The target is a Ruminococcus transcriptional regulator similar to M. xanthus CarD.

Target sequence: MEFEIGSWVMYSATGICRILSREKKCFDGVHETEYYKLEPLREGTHSVYYIPVLTAASKLRPLMDAPQVHELIQHIQDLPCRWCADRNARKELFHHILRQDDPKQLLAMVKSLHTQQEAQSRAGKKLSSSDEAALHSAEQILNEEFALALHMQPGEIPLLVQQALHTTSRAES

Starting binder: MRVFAFKNDDGDALLLLVDDDGDPDFALFEPAPPDDLIQELAKQLGADEVKSVTKEEFKKVFDEYFSQ

The two are predicted to dock like this:
Amino acid sequence: MEFEIGSWVMYSATGICRILSREKKCFDGVHETEYYKLEPLREGTHSVYYIPVLTAASKLRPLMDAPQVHELIQHIQDLPCRWCADRNARKELFHHILRQDDPKQLLAMVKSLHTQQEAQSRAGKKLSSSDEAALHSAEQILNEEFALALHMQPGEIPLLVQQALHTTSRAES
Amino acid sequence: MRVFAFKNDDGDALLLLVDDDGDPDFALFEPAPPDDLIQELAKQLGADEVKSVTKEEFKKVFDEYFSQ
């Protein structure tokens, strides 16, 4: 798979990056190798990543486009909504999902956390701090990708997802 | 993941990022951030710690992963 210069990719180690260029670089003083030069979307430091072209397809995923994101959001009611009662197993599951590059699993995780948050709120309770942190992390990842795909601001995405979650159910009662 | 860090004479940091399969990536910081930010980044990438290396050590590590 070749990646277009200027396109956005998911680099699982860092998150969303933009491909700036394809450059020959010699980091060892002996061998020139071809790299994609990536710039992280989030700027905390002045950093760039160099990913060898030969292995890039195993490390990078092109971001979803607008039709793909709309499709995923439109079918949010069809996503599984399962809650693991054991806190330690649940933390391990969320950690696993957060490390995977699977937007469908990640959106299902967000759905499950919101459903549980609403149920606990009706009982006068709150999510645990670890569950709240997991939800925040999952939403950050999804909001960034969805916003880029839809040409929106990340802050606009939570309302879109919440509206889809609370749309009158057609598939279930 | 293993992370090796080399700070050059220009005050930049070059990090070699090696996954469990031995496939290397690089991060370049201009200028080098404080060591605790480098450690925090490595932790986010799944590394336990960053090994600071000299120029000669970096070249040796590089040859190990790119010459195979």
């Amino acid at each position: 798979m070749e990646f277009e210069i200027g396109s956005w990719v998911m680099y699982s180690a860092t998150g969303i990056c933009r491909i700036l260029s394809r450059e020959k670089k010699c980091f060892d003083g002996v061998h020139e190798t071809e790299y994609y030069k990536l710039e992280p979307l989030r700027e905390g430091t002045h950093s760039v990543y160099y990913i060898p072209v030969l292995t890039a397809a195993s490390k990078l995923r092109p971001l979803m486009d607008a039709p793909q994101v709309h499709e995923l959001i439109q079918h949010i009611q069809d996503l599984p909504c399962r809650w693991c009662a054991d806190r330690n197993a649940r933390k391990e599951l969320f950690h696993h999902i957060l490390r995977q590059d699977d937007p469908k699993q990640l959106l299902a995780m967000v759905k499950s956390l919101h459903t549980q948050q609403e149920a606990q709120s009706r009982a006068g309770k709150k999510l645990s701090s670890s569950d709240e942190a997991a939800l925040h992390s999952a939403e950050q990842i999804l909001n960034e990708e969805f916003a880029l795909a839809l040409h929106m601001q990340p802050g606009e995405i939570p309302l879109l997802v919440q509206q889809a979650l609370h749309t009158t159910s057609r598939a279930e009662s | 993941m293993r992370v090796f860090a080399f700070k050059n004479d220009d005050g930049d940091a070059l990090l070699l990022l090696v996954d469990d399969d031995g496939d290397p990536d690089f991060a370049l910081f201009e200028p080098a951030p404080p060591d605790d930010l480098i450690q925090e980044l490595a932790k986010q990438l799944g590394a336990d710690e960053v090994k600071s290396v000299t120029k000669e050590e970096f070249k040796k590590v590089f040859d190990e992963y790119f010459s195979q």

None of these binders was made or tested, so all structures and binding effects are predictions.

After the first step, Asp19 to Leu, the binder was predicted to hold the target far more loosely than the start did. Asp19, on the binder's second strand, had only grazed target Lys59, yet with Leu there was no reliable bound pose. A short polar side chain may suit the surroundings of that lysine better than a greasy one. The start remained the working design.

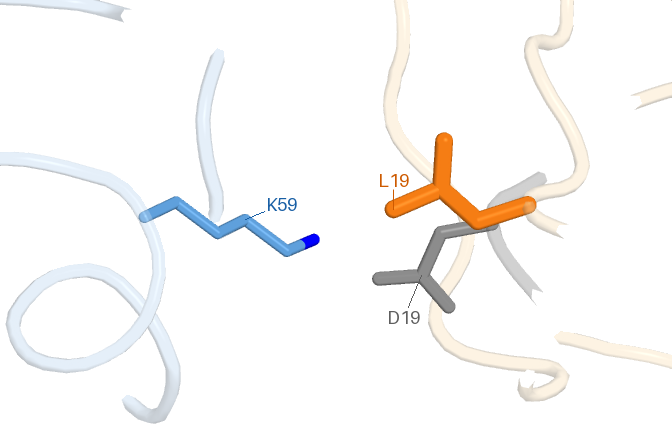
Asp19 to Leu beside target Lys59, with the old side chain in gray, the new one in orange and target residues in blue. Here and below, any dashes link polar atoms that lie close in one sampled model; the text goes by what most predictions agree on, which may be fewer bonds.

The double mutant Phe29 to Ser and Leu45 to Tyr honestly looked like a big step backward in predicted binding. Phe29, on the binder's third strand, had rested against target Thr45 and Ser47, and Leu45, on its first helix, against target Ala13. The mutant could not be placed with confidence. Losing the aromatic surface or crowding the target alanine could each have been responsible, and neither mutation was kept.

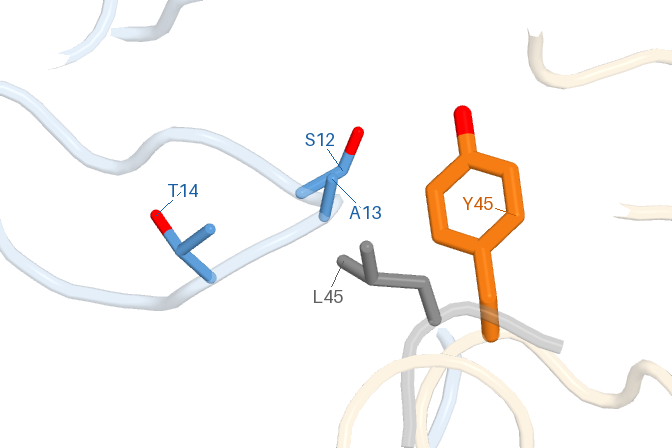
Leu45 to Tyr, with target Ser12, Ala13 and Thr14.

The Ala27 to Leu variant, built from the working design, was the weaker predicted binder and was dropped. Ala27 sat in the third strand against target Tyr49, whereas Leu leaned on target Tyr11 instead. My reading is that a methyl group fitted this spot, and a longer branched side chain could not settle against the same ring.

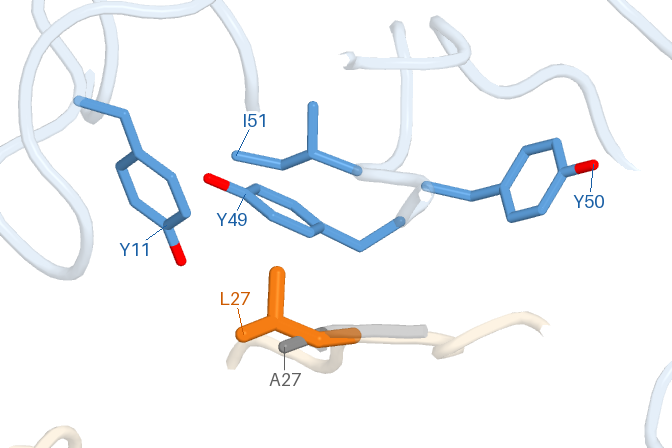
Ala27 to Leu among target Tyr11, Tyr49, Tyr50 and Ile51, with the old binder laid onto the new pose.

With Gln44 to Asn, the modelled grip was about as tight as before. Gln44, on the first helix, had just brushed target Ala13, and the shorter amide made no lasting contact. That touch was apparently worth little, and the working design stayed as it was.

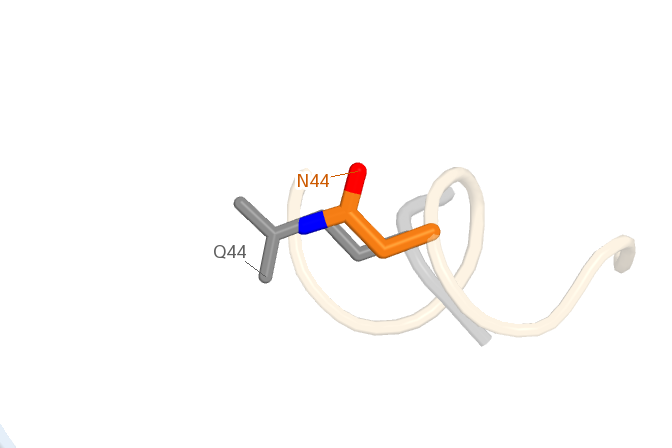
Gln44 to Asn, with no target residue near enough to draw.

The Asp19 to Glu mutant looked like a major setback in the prediction. The light contact with target Lys59 gave way to a complex with no dependable pose, although the negative charge was preserved. Together with the Leu result, this suggested that aspartate's length and geometry mattered, beyond charge alone. Asp19 stayed.

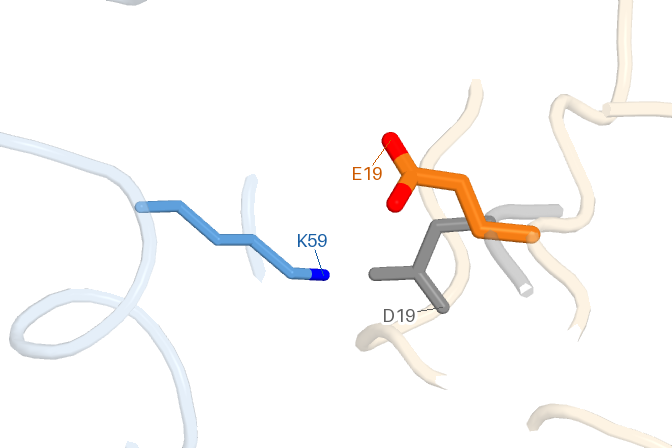
Asp19 to Glu near target Lys59, with the variant laid onto the earlier design's pose.

Next came Lys59 to Leu in the binder's second helix, which was computed to be neither stronger nor weaker. The binder's lysine had only skimmed target Asp28, while Leu packed against it. The added packing may have been offset by losing a positive charge near an acid. The mutation was not carried forward.

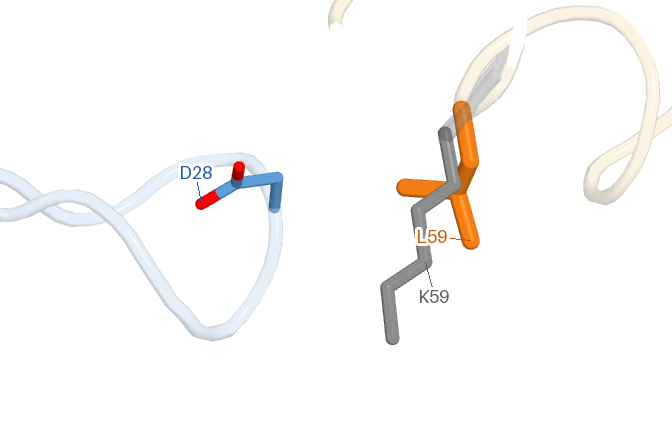
Binder Lys59 to Leu, next to target Asp28.

After Ala27 to Gly, the binder was expected to hold on far more loosely than the working design. The methyl that had met target Tyr49 was gone, and no trustworthy pose emerged. Glycine also makes a strand more flexible, which could have unsettled the backbone hydrogen bonds from binder residues 26 and 28 to target Tyr50 and Val48. Ala27 was retained.

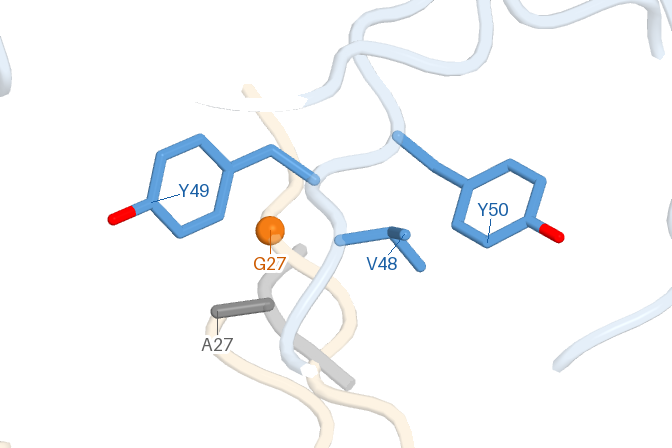
Ala27 to Gly, with target Val48, Tyr49 and Tyr50.

The Glu30 to Ser mutant looked like a step backward for predicted affinity and was set aside. Glu30, in the loop after the third strand, had made a backbone-to-backbone hydrogen bond with target His46. Ser hardly reached that histidine, and new packing between binder Leu45 and target Tyr49 did not make up for it. Since the lost bond belonged to the backbone, the glutamate side chain may have helped by shaping the loop.

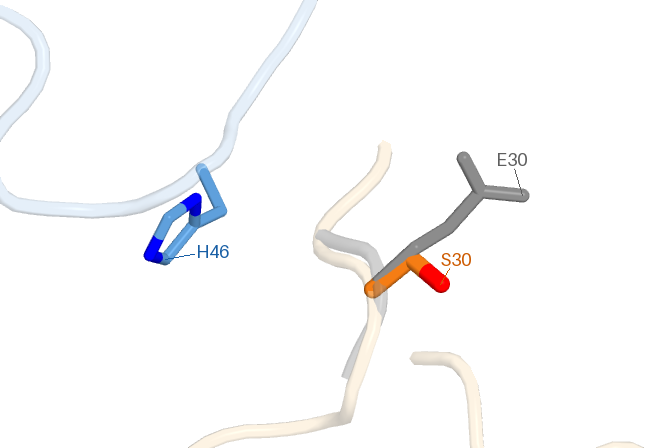
Glu30 to Ser, beside target His46.

A variant combining Asp23 to Ala with Ala27 to Tyr was by far the weaker predicted binder, so the working design stood. On the third strand, Asp23 had lightly touched target Thr55 and Lys59, and Ala27 had lain against target Tyr49. The variant had no convincing bound arrangement. A bulky ring at position 27 would fit the trouble seen with Leu, but the loss of the acid could also have contributed.

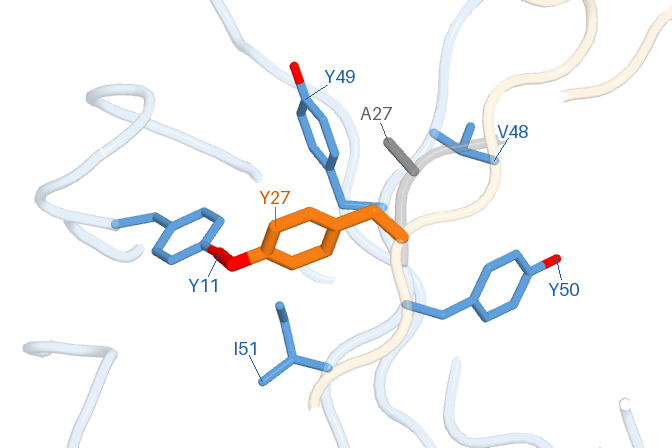
Ala27 to Tyr, with target Tyr11, Val48, Tyr49, Tyr50 and Ile51.

After Leu41 to Gly and Lys59 to Leu, the binder held the target more loosely in the model, and the pair was discarded. Leu59 again packed against target Asp28, while binder position 41 had no steady target contact in either form. Because Lys59 to Leu alone had been neutral, suspicion fell on the glycine, which may have destabilized the first helix.

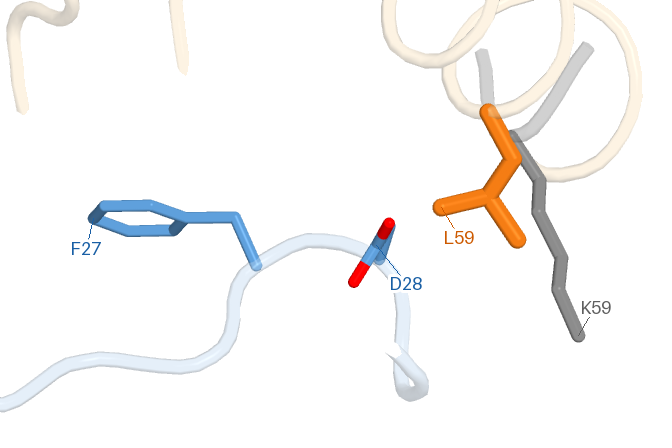
Binder Lys59 to Leu, with target Phe27 and Asp28.

Frankly, the Glu30 to Ala mutant looked like a large loss in predicted binding. Where Glu30 had paired its backbone with target His46, the mutant gave no pose worth trusting. Alanine has the same backbone groups, so this again pointed to an indirect role for glutamate that the contacts did not reveal. Glu30 was kept.

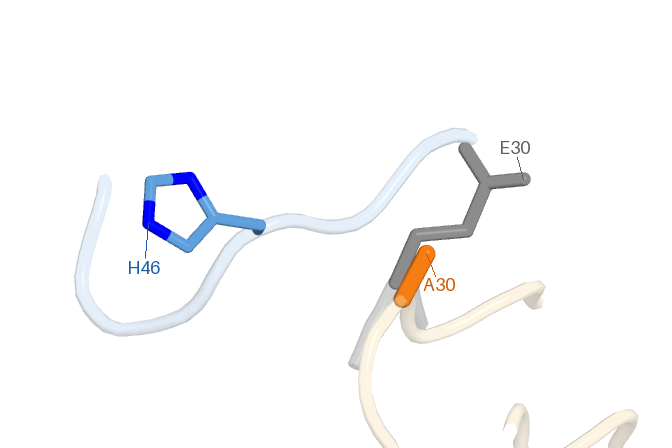
Glu30 to Ala, next to target His46.

The Phe66 to Ile variant was the stronger predicted binder and became the working design. Phe66, near the end of the second helix, had made glancing contact with target Tyr35 and Pro52, and Ile made no persistent contact at all. The contacts did not explain the gain.

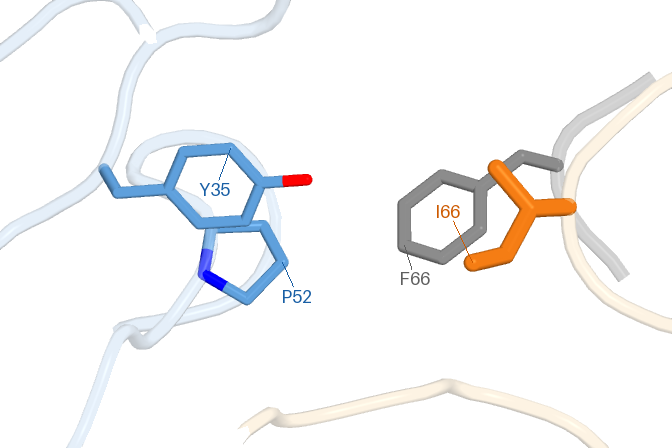
Phe66 to Ile, with target Tyr35 and Pro52.

After Asp25 to Asn, the binder was predicted to hold on about as tightly as the new working design. Asp25, on the third strand, had hydrogen-bonded to target Tyr11, packed against target Ile51 and Lys59, and formed a salt bridge with that lysine. Asn kept only the Ile51 contact. However, binder Asp19 and Asp21 picked up salt bridges to target Lys59, and binder Asp23 packed against it, so the neighboring acids seemed to compensate. The mutation was not adopted.

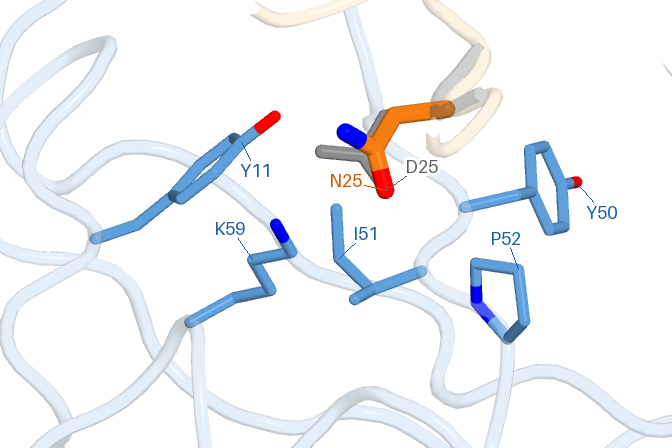
Asp25 to Asn among target Tyr11, Tyr50, Ile51, Pro52 and Lys59.

The Phe26 to Ile mutant looked like a large improvement in computed binding and took over as the working design. Ile kept this third-strand position's packing against target Phe27 and Tyr35 and its backbone hydrogen bond to target Tyr50, and it added packing against Tyr50. Elsewhere, binder Lys59 settled against target Asp28 and binder Ile66 against target His31, while binder Leu45 lost touch with target Thr14. Beta-branched residues favor strands, so Ile plausibly steadied the pairing while fitting more neatly among the target's rings.

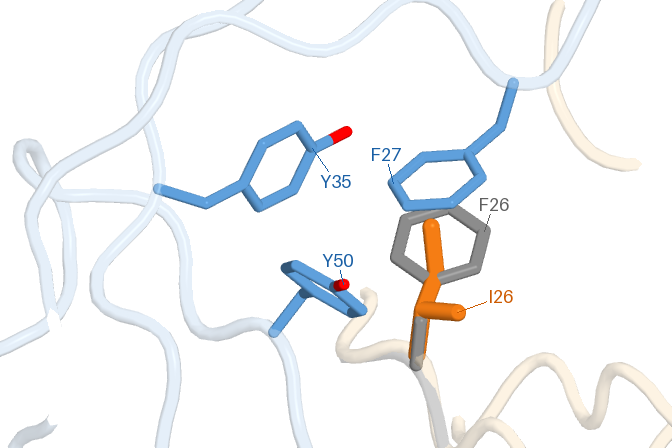
Phe26 to Ile, with target Phe27, Tyr35 and Tyr50.

The next variant paired Pro24 to Leu with Ile66 to Phe. It was predicted to be the stronger binder, and both mutations went into the working design. The restored Phe66 reached target Thr33 as well as His31. Leu24, on the third strand, only brushed target Pro52, where the binder's proline had also grazed target Lys59.

Binder Phe58 gained packing against target Phe27, and binder Asp23 traded a backbone hydrogen bond to target Lys59 for packing against it and target Thr55. Binder Asp25 and Ile26 lost their packing against target Lys59 and Tyr50, respectively. Removing a proline may have relaxed the strand, but neither mutation was tried alone in this background, so the credit could not be divided.

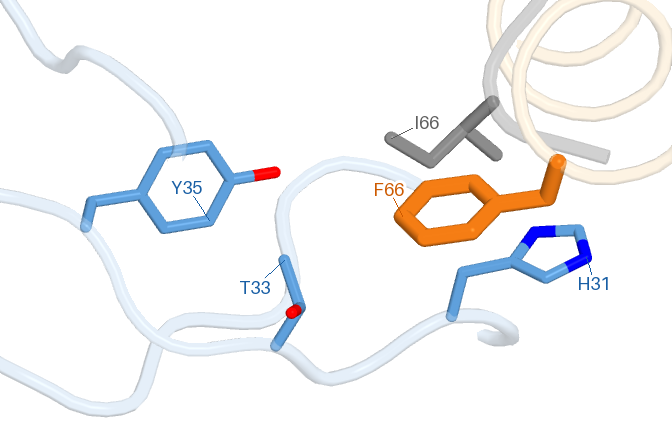
Ile66 to Phe, with target His31, Thr33 and Tyr35.

After Leu45 to Gln, the expected hold on the target was about the same as the working design's. From the first helix, Gln kept the contact with target Ala13 and added a hydrogen bond to target Tyr49. That bond may only have repaid the cost of taking an amide out of water, and Leu45 stayed.

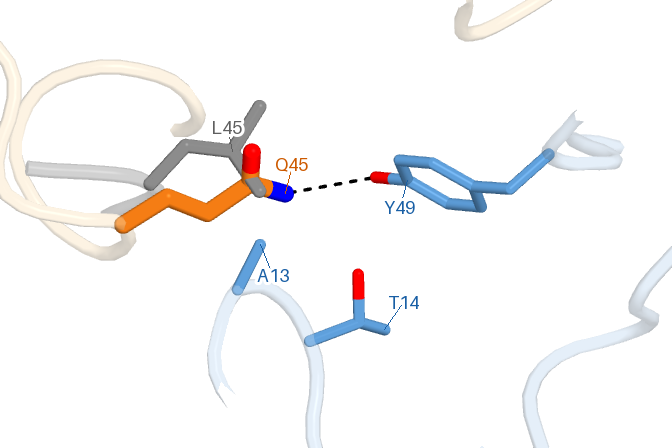
Leu45 to Gln, with target Ala13, Thr14 and Tyr49.

The best design overall differed from the start by Pro24 to Leu and Phe26 to Ile, with position 66 back at Phe. It had a confidently modelled interface and was predicted to bind far better than the start.

Final binder: MRVFAFKNDDGDALLLLVDDDGDLDIALFEPAPPDDLIQELAKQLGADEVKSVTKEEFKKVFDEYFSQ

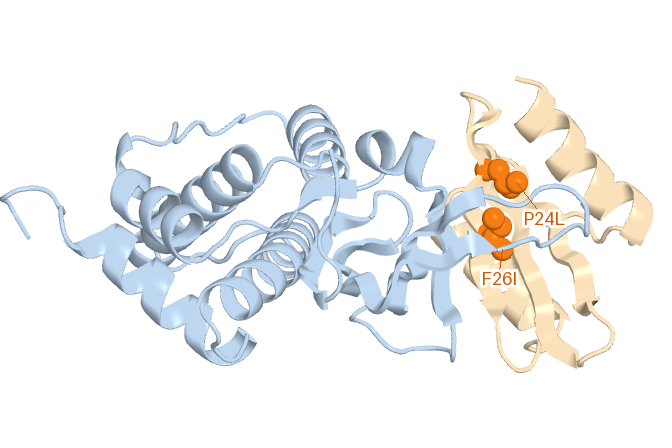
The whole final complex, with the target in pale blue, the binder in pale orange and the side chains from Pro24 to Leu and Phe26 to Ile as orange spheres.

For this target, the predictions favored a binder strand that paired with the target's backbone, with binder positions 26, 28 and 30 hydrogen-bonding to target Tyr50, Val48 and His46. Along that stretch, they preferred a beta-branched Ile at 26 against target Phe27 and Tyr35, a small Ala at 27 against target Tyr49, and Glu at 30. Binder Leu14, Leu17, Leu28, Phe29, Phe58 and Phe62 supplied hydrophobic packing, though none was varied alone. Binder Leu24 and Phe66 were favored as a pair alongside Ile26.

Around target Lys59, the favored design kept a cluster of aspartates, with binder Asp19 accepting neither substitute and binder Asp25 tolerating Asn. Binder positions 44, 45 and 59 took Asn, Gln and Leu, respectively, with little predicted effect. The predictions argued against enlarging or removing the side chain of binder Ala27, replacing binder Asp19 or Glu30, combining Ser at 29 with Tyr at 45, and probably putting glycine at 41 in the first helix.